Scientist: The target is a bacterial SIS domain-containing protein, with this sequence: QQLMVIGRGAGFAIAQEAALKLKETSAIQAEAFSSAEVRHGPMALIGDNYPLLVFAPRGAEQAGLLSLAADMRQRGASVLLAAPDDITERDLTL

The starting nanobody, numbered sequentially along its chain, is: QVQLQESGGGLVQPGGSLRLSCAASGTTISNNAMGWYRQAPGKERELVASIFSNGFTLYAESVEGRFTISRDNVKNTLYLQMNSLKPEDTAMYYCRDLNTRSWGQGTQVTVSS

Modelled complex:
Amino acid sequence: QQLMVIGRGAGFAIAQEAALKLKETSAIQAEAFSSAEVRHGPMALIGDNYPLLVFAPRGAEQAGLLSLAADMRQRGASVLLAAPDDITERDLTL
Amino acid sequence: QVQLQESGGGLVQPGGSLRLSCAASGTTISNNAMGWYRQAPGKERELVASIFSNGFTLYAESVEGRFTISRDNVKNTLYLQMNSLKPEDTAMYYCRDLNTRSWGQGTQVTVSS
Repeated sequence: QQLMVIGRGAGFAIAQEAALKLKETSAIQAEAFSSAEVRHGPMALIGDNYPLLVFAPRGAEQAGLLSLAADMRQRGASVLLAAPDDITERDLTL
Repeated sequence: QVQLQESGGGLVQPGGSLRLSCAASGTTISNNAMGWYRQAPGKERELVASIFSNGFTLYAESVEGRFTISRDNVKNTLYLQMNSLKPEDTAMYYCRDLNTRSWGQGTQVTVSS
């Protein structure tokens, strides 16, 4: 079982901490990736209901993270987007 | 066309239990991330629990240890087992398919003496 946890900048630190907690508390393999790493490497492997957790806090990288979440959904991934309360497409409020 | 229909809500005393059901059609919930949300009067709708296709679950801090999300892939039905209910859990509860971003109509849970 795999779960990709995605962030960038401040969101990357959040993603790393979340992935570590998930590995410690569950039997699921959770790895933190930056949005750049996803677009340059494993993006071809993402689709067909692949589980993603995306952290998009306020900041310069937010727009790119929101765009990535939308792209992954279009590819068929199962995306849970964590973002501040002013982001209407969020699934979880940061 | 995705349809999500919640049931199982009701009036319950503090410390009691309820099991919510969400029957899905037009989507295969085993392939998707699914979630339960709630909205209390005067508050924003908030995620309570979610389950990914691989079985991974996330819970809000306020319900962890008391609520359990699960699913029956044969019946295409999502569940929320709610134990040790508190007045603060009073809300309209909604099922959501996070892939299709579809919502159910909601089922009312009221925890009161």

Colleague: However plausible, the structures and binding effects here are computed rather than measured.

Scientist: What does the nanobody mutation Phe56→Gly do in the first round?

Colleague: It is predicted to improve binding, so it enters the parent sequence. Phe56, in CDR2, lies against the target's Leu3, Leu22 and Ile28, whereas glycine only grazes Ser26 and Ile28. The binder's Thr57 gains hydrogen bonds to target Ser26, while its Asn54 rearranges its bonding to Gln1 and releases Gln2. Glycine's small size and flexibility may let the loop settle better, outweighing the lost packing.

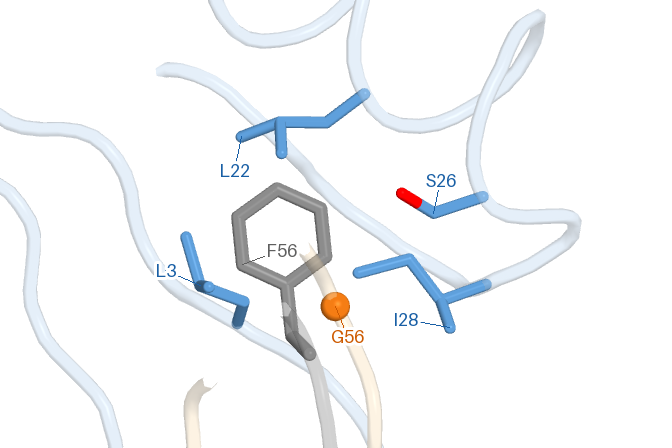
Phe56→Gly beside target Leu3, Leu22, Ser26 and Ile28, with the old side chain gray, the new one orange and target residues blue. Here and below, any dashes link polar atoms that lie close in one sampled model; only those that persist from model to model count as bonds in the text.

Scientist: What about Asn31→Ser + Ala33→Asn + Gly56→Tyr?

Colleague: Together they are predicted to impair binding severely, and no reliable complex emerges. In the parent's CDR1, Asn31 rests on target Asn49 and Ala33 brushes Ser78. Tyrosine puts a ring back at position 56, which may undo glycine's benefit, but the CDR1 mutations could also contribute.

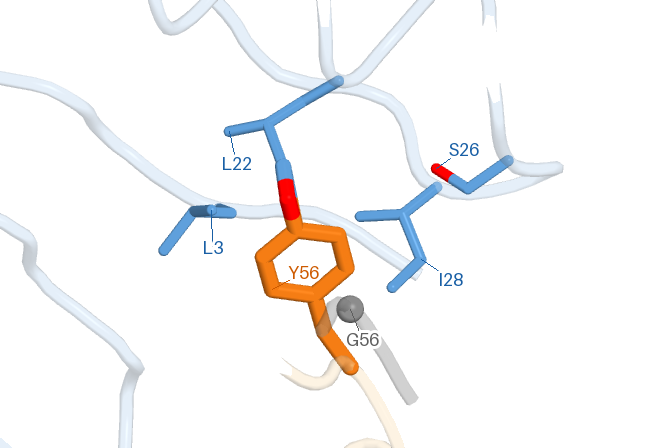
Gly56→Tyr near target Leu3, Leu22, Ser26 and Ile28.

Scientist: And Asn99→Arg, in CDR3?

Colleague: The prediction is that it greatly impairs binding. Asn99 sits against target Ser78 and hydrogen-bonds to it, while the arginine variant has no dependable placement. A long, positive side chain probably suits this spot less well than a short polar one.

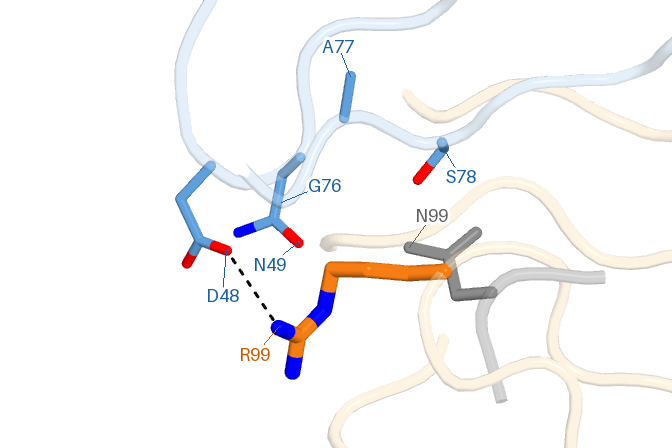
Asn99→Arg near target Asp48, Asn49, Ala77 and Ser78.

Scientist: How does Arg101→Gln fare?

Colleague: It is predicted to impair binding sharply, leaving the docking uncertain. This CDR3 arginine forms a salt bridge with target Asp91 and a hydrogen bond to the Glu89 backbone, though it also lies near the positive Arg73. Neutral glutamine would remove that repulsion along with the bridge, and the attraction appears to matter more.

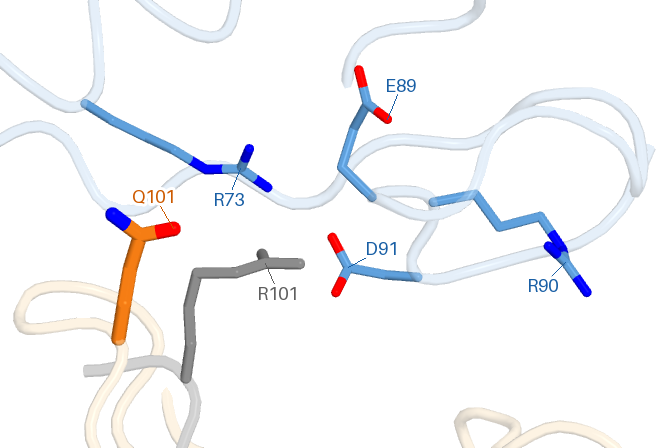
Arg101→Gln near target Arg73, Glu89, Arg90 and Asp91.

Scientist: What happens with Ala33→Leu + Thr57→Val + Leu98→Val?

Colleague: This set is predicted to improve binding and joins the parent sequence. Leu33 packs against target Ser78 and Leu80, extending nonpolar contact along a strand that alanine hardly reaches. Val57 lacks threonine's hydroxyl but keeps the backbone hydrogen bond to target Ser26. In CDR3, Val98 only skims the target's Val79 and Asp91, where leucine pressed on Leu80 and Asp91, and the binder's Arg101 loses its bond to Glu89. The new packing may offset those losses, though no mutation is tested alone.

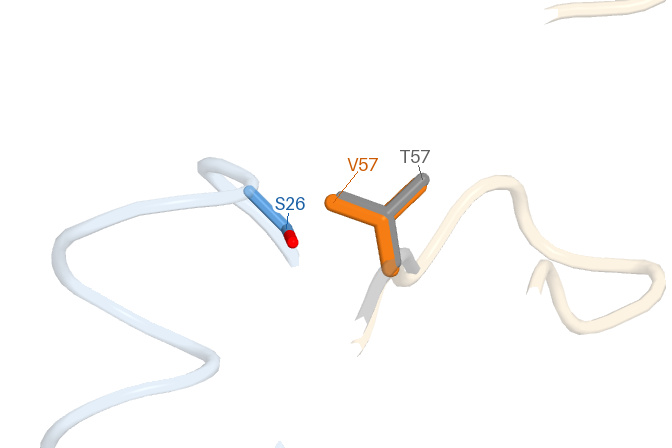
Thr57→Val beside target Ser26.

Scientist: Next, Asn54→Tyr + Gly55→Tyr + Val57→Ser?

Colleague: These CDR2 mutations are predicted to impair binding heavily, with no trustworthy arrangement of the chains. In the parent, Asn54 bonds to the target's Gln1 backbone, Gly55 just brushes Ser26 and Ile28, and Val57 bonds to Ser26. Asparagine and glycine often suit tight turns, so adjacent tyrosines could distort or crowd the loop.

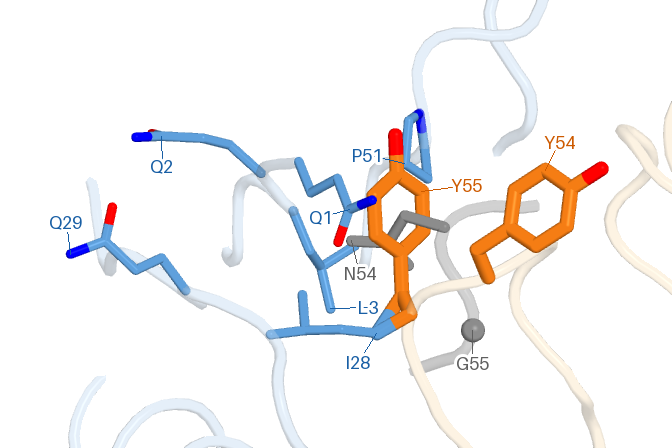
Gly55→Tyr and Asn54→Tyr near target Gln1, Gln2, Leu3 and Ile28.

Scientist: What about Leu58→Asp alone?

Colleague: A large impairment of binding is predicted, and the position of the nanobody becomes unclear. Leu58, in CDR2, packs against Leu53 on a target strand. Aspartate would bring a charge to that greasy surface, probably paying to shed water without finding a partner.

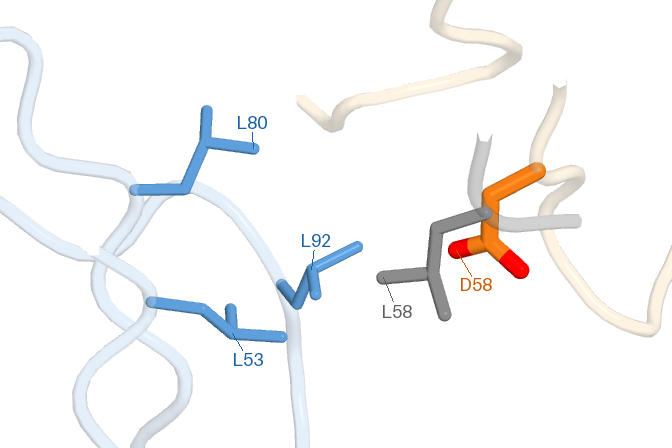
Leu58→Asp near target Leu53, Leu80 and Leu92.

Scientist: And Leu33→Asn + Asn54→Tyr + Val57→Thr?

Colleague: That combination is predicted to impair binding badly and gives no credible complex. It makes the side chain against target Ser78 and Leu80 polar, and replaces the asparagine bonded to Gln1. Threonine at 57 already bonded to target Ser26 in an earlier parent, so the other mutations seem likelier causes.

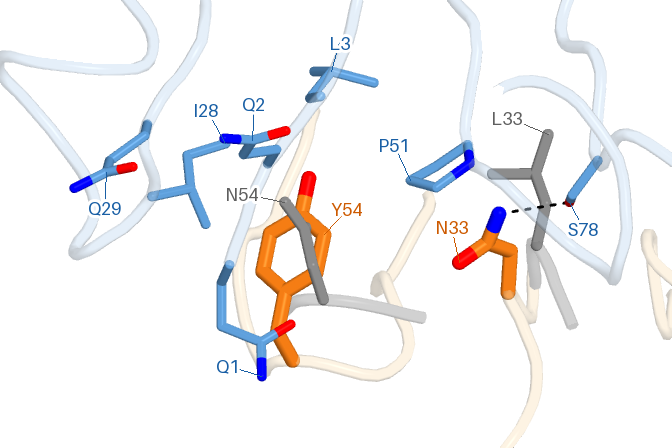
Asn54→Tyr and Leu33→Asn near target Gln1, Gln2, Pro51 and Ser78.

Scientist: What does Arg101→Pro do?

Colleague: It is predicted to impair binding, though less drastically than glutamine did in the earlier parent. Proline makes no lasting target contact, so the salt bridge to Asp91 disappears. In the framework, Tyr37 also loses its hold on target Asp91, and Glu44 its bridge to Arg90. The binder's Leu47, Phe52 and Leu58 gain packing, but apparently too little to replace this polar network.

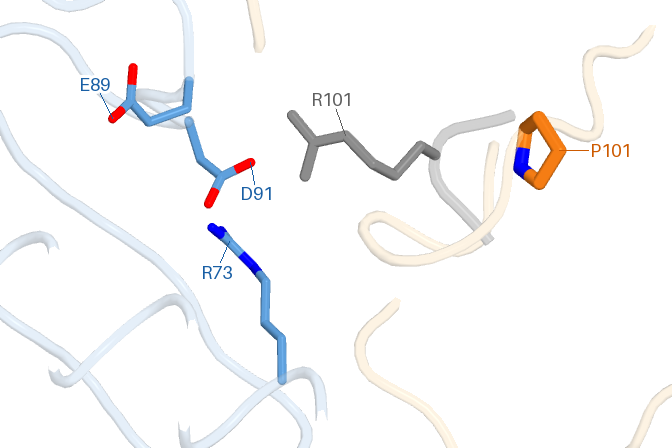
Arg101→Pro near target Arg73, Glu89 and Asp91.

Scientist: How about Asn31→Phe + Leu33→Phe + Val57→Leu?

Colleague: They are predicted to impair binding markedly. Phe31 gains a backbone hydrogen bond to target Ser78, Phe33 extends leucine's packing to Pro51, Leu52 and Val79, and Leu57 keeps the bond to Ser26. Meanwhile the binder's Phe52 trades target Pro51 for Leu53, and its Leu47 leaves Leu80. The rings may displace their neighbors, but the contacts don't readily explain so large a drop.

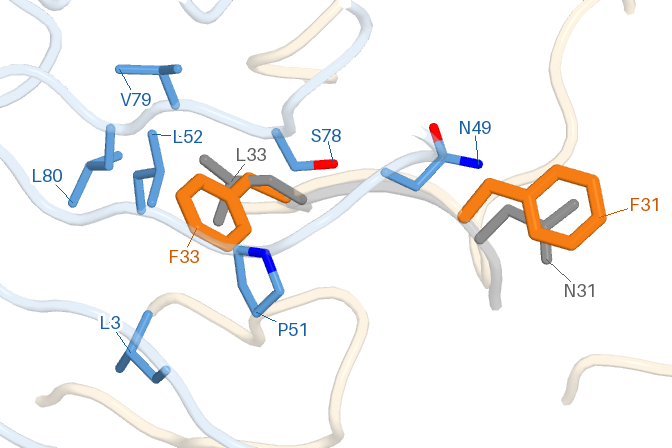
Leu33→Phe and Asn31→Phe near target Asn49, Pro51, Ser78 and Leu80.

Scientist: What comes of Gly56→Ser?

Colleague: Serine is predicted to impair binding substantially. It adds a hydrogen bond to the target's Gln2 backbone, and the binder's Asn54 switches from Gln1 to Gln2. However, Val57 loses its bond to target Ser26, and framework Glu64 loses a salt bridge to Lys21. Even a small side chain seems to shift the loop, which fits glycine's advantage over phenylalanine.

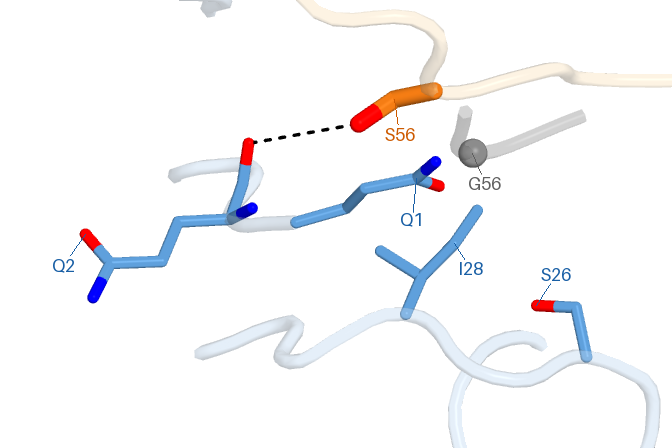
Gly56→Ser beside target Gln1, Gln2, Ser26 and Ile28.

Scientist: And Ile29→Val + Asn31→Thr + Asn99→Asp?

Colleague: The prediction is improved binding, and all of them pass into the parent sequence. Position 29, in CDR1, has no persistent target contact either way. Thr31 makes a backbone hydrogen bond to target Asn49, which asparagine only brushed in the previous parent. Asp99, much like asparagine in shape, keeps the packing and hydrogen bond at target Ser78. The binder's Leu33 also gains Val79, while its Leu47 loses Leu80. CDR1 may be seated better, but the credit belongs to the set.

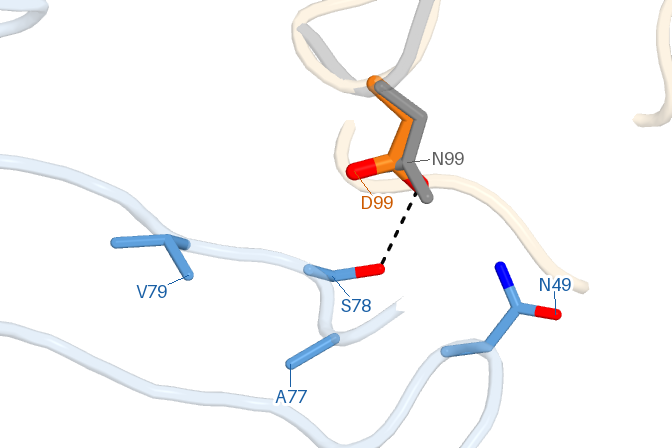
Asn99→Asp beside target Asn49, Ala77, Ser78 and Val79.

Scientist: What about Phe52→Leu + Ser53→Phe + Val57→Pro?

Colleague: These CDR2 mutations are predicted to impair binding severely, and no convincing fit is found. Phe52 covers the target's Leu3, Pro51, Leu52 and Leu80, a patch leucine would probably fill less well. Phenylalanine at 53 replaces a small residue bonded to the target's Asn49 backbone. Proline lacks an amide hydrogen and could disrupt the backbone bond from position 57 to target Ser26.

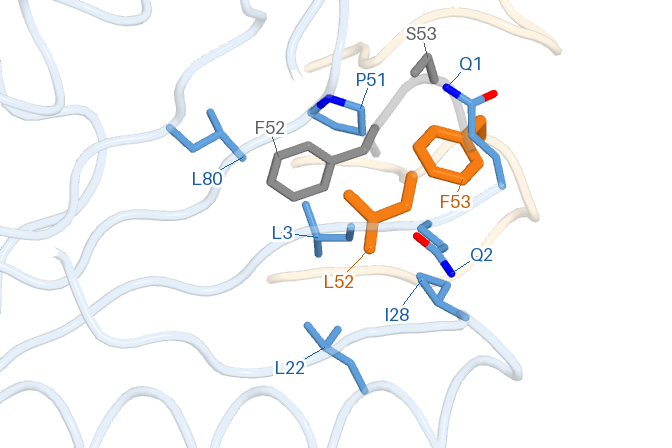
Phe52→Leu and Ser53→Phe near target Leu3, Pro51 and Leu80.

Scientist: How does Leu58→His + Val98→Ile + Arg101→Leu fare?

Colleague: It is predicted to impair binding greatly, with the docking left unresolved. Histidine brings polarity where Leu58 meets target Leu22 and Leu53, and leucine at 101 cannot form the bridge to Asp91. Both echo earlier single mutations, so little can be concluded about isoleucine at the lightly contacting position 98.

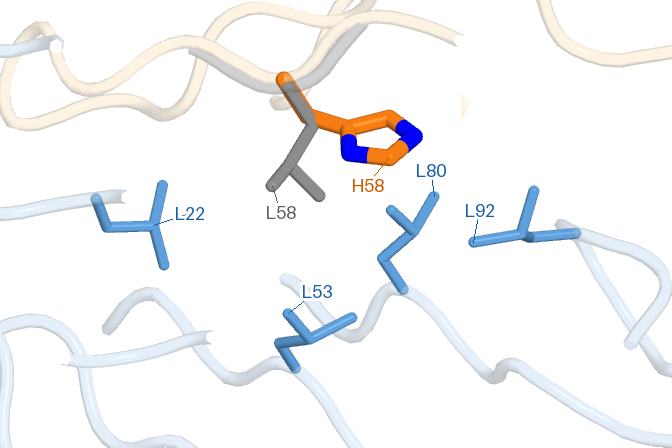
Leu58→His, laid onto the parent's pose, near target Leu22, Leu53, Leu80 and Leu92.

Scientist: And Phe52→Val + Val57→Ile + Arg96→Tyr?

Colleague: A steep impairment of binding is predicted, without a reliable complex to inspect. Valine offers much less surface than Phe52 to the target's hydrophobic patch, and tyrosine removes the charge with which Arg96, in CDR3, pairs with target Asp91. Either could matter. Isoleucine could in principle keep the backbone bond to target Ser26.

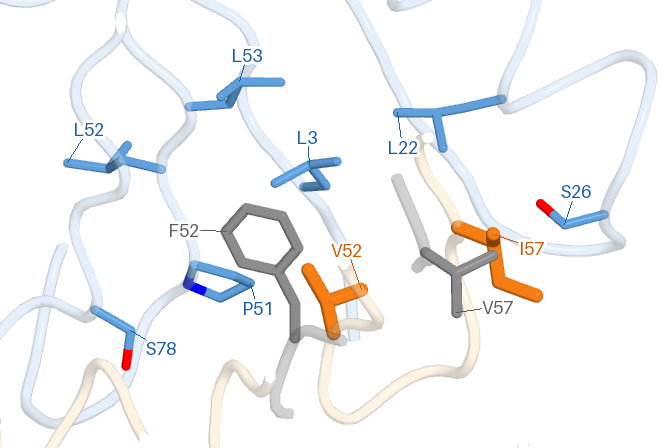
Phe52→Val and Val57→Ile near target Leu3, Ser26, Pro51 and Leu52.

Scientist: What happens with Gly56→Tyr + Val98→Phe + Asp99→Asn?

Colleague: They are predicted to impair binding strongly. Tyr56 packs on target Leu3, Leu22, Ser26 and Ile28, Phe98 leans on Asp91, and Asn99 bonds to Asn49 as well as Ser78. Yet packing is lost between binder Leu33 and target Val79, Tyr37 and Asp91, and Phe52 and Leu52. The added bulk may gain local contact at the expense of the wider fit.

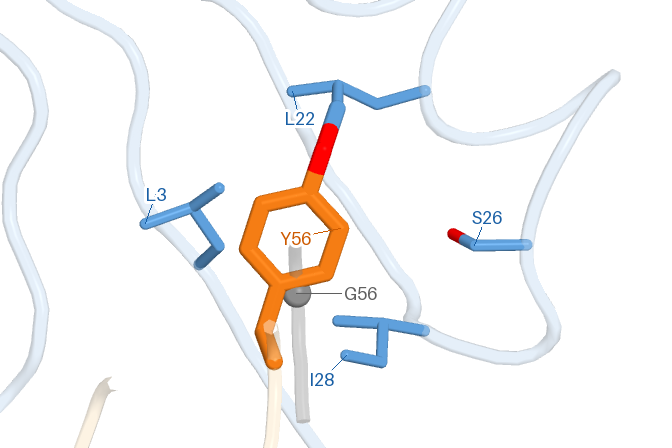
Gly56→Tyr beside target Leu3, Leu22, Ser26 and Ile28.

Scientist: How about Ser50→Tyr + Phe52→Tyr + Arg96→Lys?

Colleague: This set is predicted to impair binding by a wide margin. Ser50, in CDR2, scarcely reaches target Leu80, whereas tyrosine packs on Leu80 and Leu92 and bonds to the Asp91 backbone. Tyr52 keeps the ring's contacts and adds a bond to the target's Leu52 backbone. But Lys96, although positive, only grazes target Asp91, and the binder's Tyr37 stops packing there. Losing that salt bridge may outweigh the gains, or Tyr50 may crowd the site.

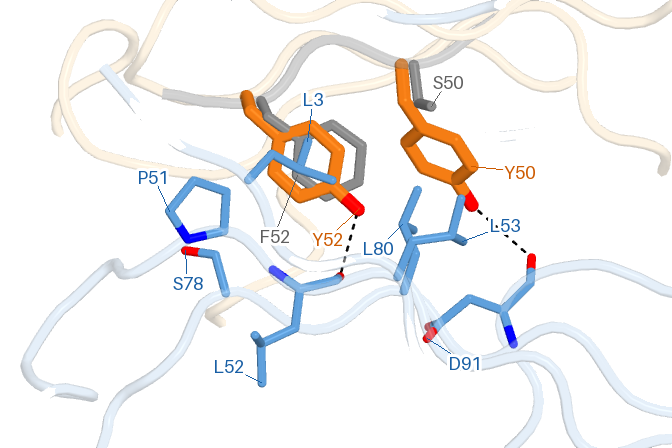
Phe52→Tyr and Ser50→Tyr near target Pro51, Leu52, Leu80 and Asp91.

Scientist: And Ser50→Ile + Gly56→Pro + Arg96→Tyr?

Colleague: Here the prediction is heavily impaired binding. Ile50 packs against target Leu80 and Pro56 against Gln1 and Ile28, while Tyr96 makes a hydrogen bond to Asp91 in place of the salt bridge. The binder's Thr31 loses its bond to Asn49, Leu33 leaves Ser78, and Phe52 leaves Leu52. A stiffer CDR2 and the missing charge are both plausible causes.

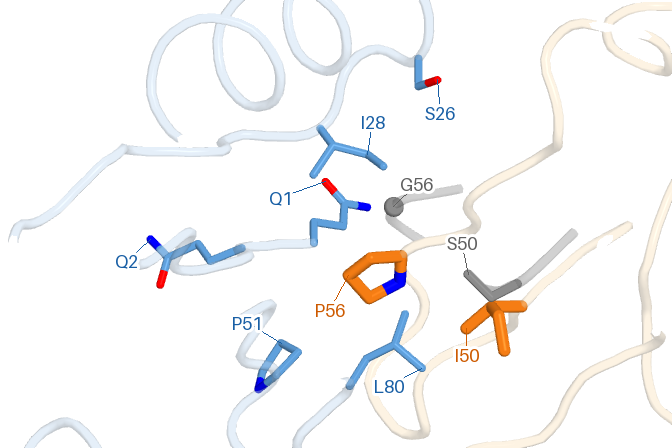
Gly56→Pro and Ser50→Ile near target Gln1, Ile28 and Leu80.

Scientist: What about Ser50→Leu + Leu58→Asn + Arg101→Val?

Colleague: They are predicted to impair binding drastically, and the nanobody has no well-defined placement. Leucine adds bulk near target Leu80, asparagine puts a polar group against Leu22 and Leu53, and valine removes a charged partner of Asp91. The mutations at 58 and 101 resemble others that fare poorly, so the effect of Leu50 remains unclear.

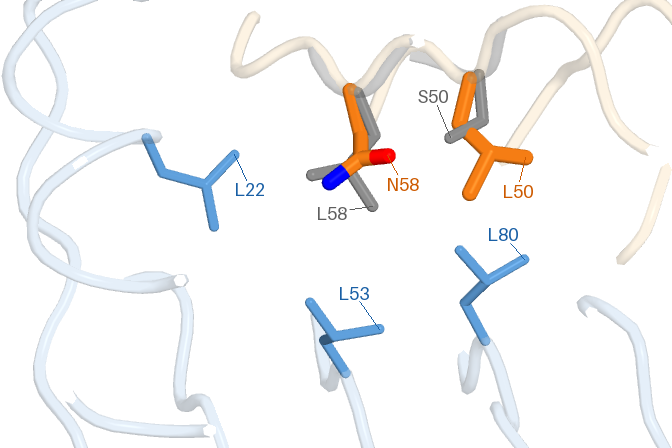
Leu58→Asn and Ser50→Leu, laid onto the parent's pose, near target Leu22, Leu53 and Leu80.

Scientist: Which design comes out best overall?

Colleague: The one carrying Ile29→Val + Asn31→Thr + Ala33→Leu + Phe56→Gly + Thr57→Val + Leu98→Val + Asn99→Asp. It is predicted to bind far better than the start, with a confidently modelled interface. Its sequence is: QVQLQESGGGLVQPGGSLRLSCAASGTTVSTNLMGWYRQAPGKERELVASIFSNGGVLYAESVEGRFTISRDNVKNTLYLQMNSLKPEDTAMYYCRDVDTRSWGQGTQVTVSS

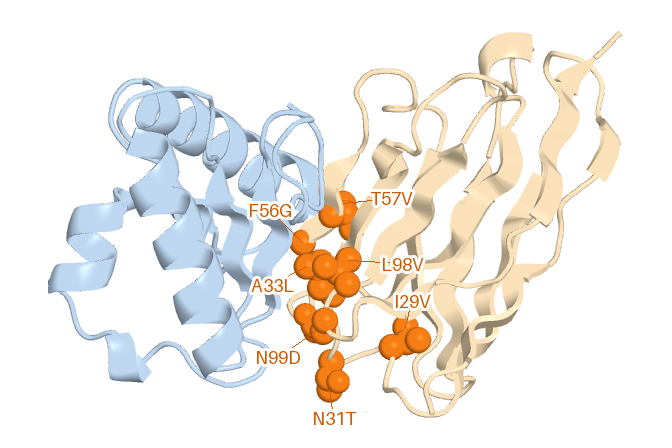
The whole final complex, with the target pale blue, the binder pale orange and side chains that differ from the start as orange spheres.

Scientist: So what does this target want from a binder?

Colleague: The predictions favor a nonpolar center, with the binder's Leu33, Phe52 and Leu58 covering the target's strands around Leu3, Pro51, Leu53 and Leu80. Beside it, they favor arginines at binder positions 96 and 101 facing target Asp91, supported by framework Tyr37, while Glu44 and Glu64 pair with target Arg90 and Lys21. Short polar residues suit the rim: Thr31 and Ser53 at target Asn49, Asn54 at Gln1, and Asp99 at Ser78. Glycine is preferred at binder position 56, apparently helping the backbone at 57 reach target Ser26.

The predictions most directly disfavor a side chain at binder position 56, aspartate at 58, arginine at 99 and removing Arg101. Extra bulk at 31, 50 or 53 to 55, and replacing Phe52 or Arg96, also look unfavorable, though only in combinations. Added contacts seem to help only when the existing fit largely survives.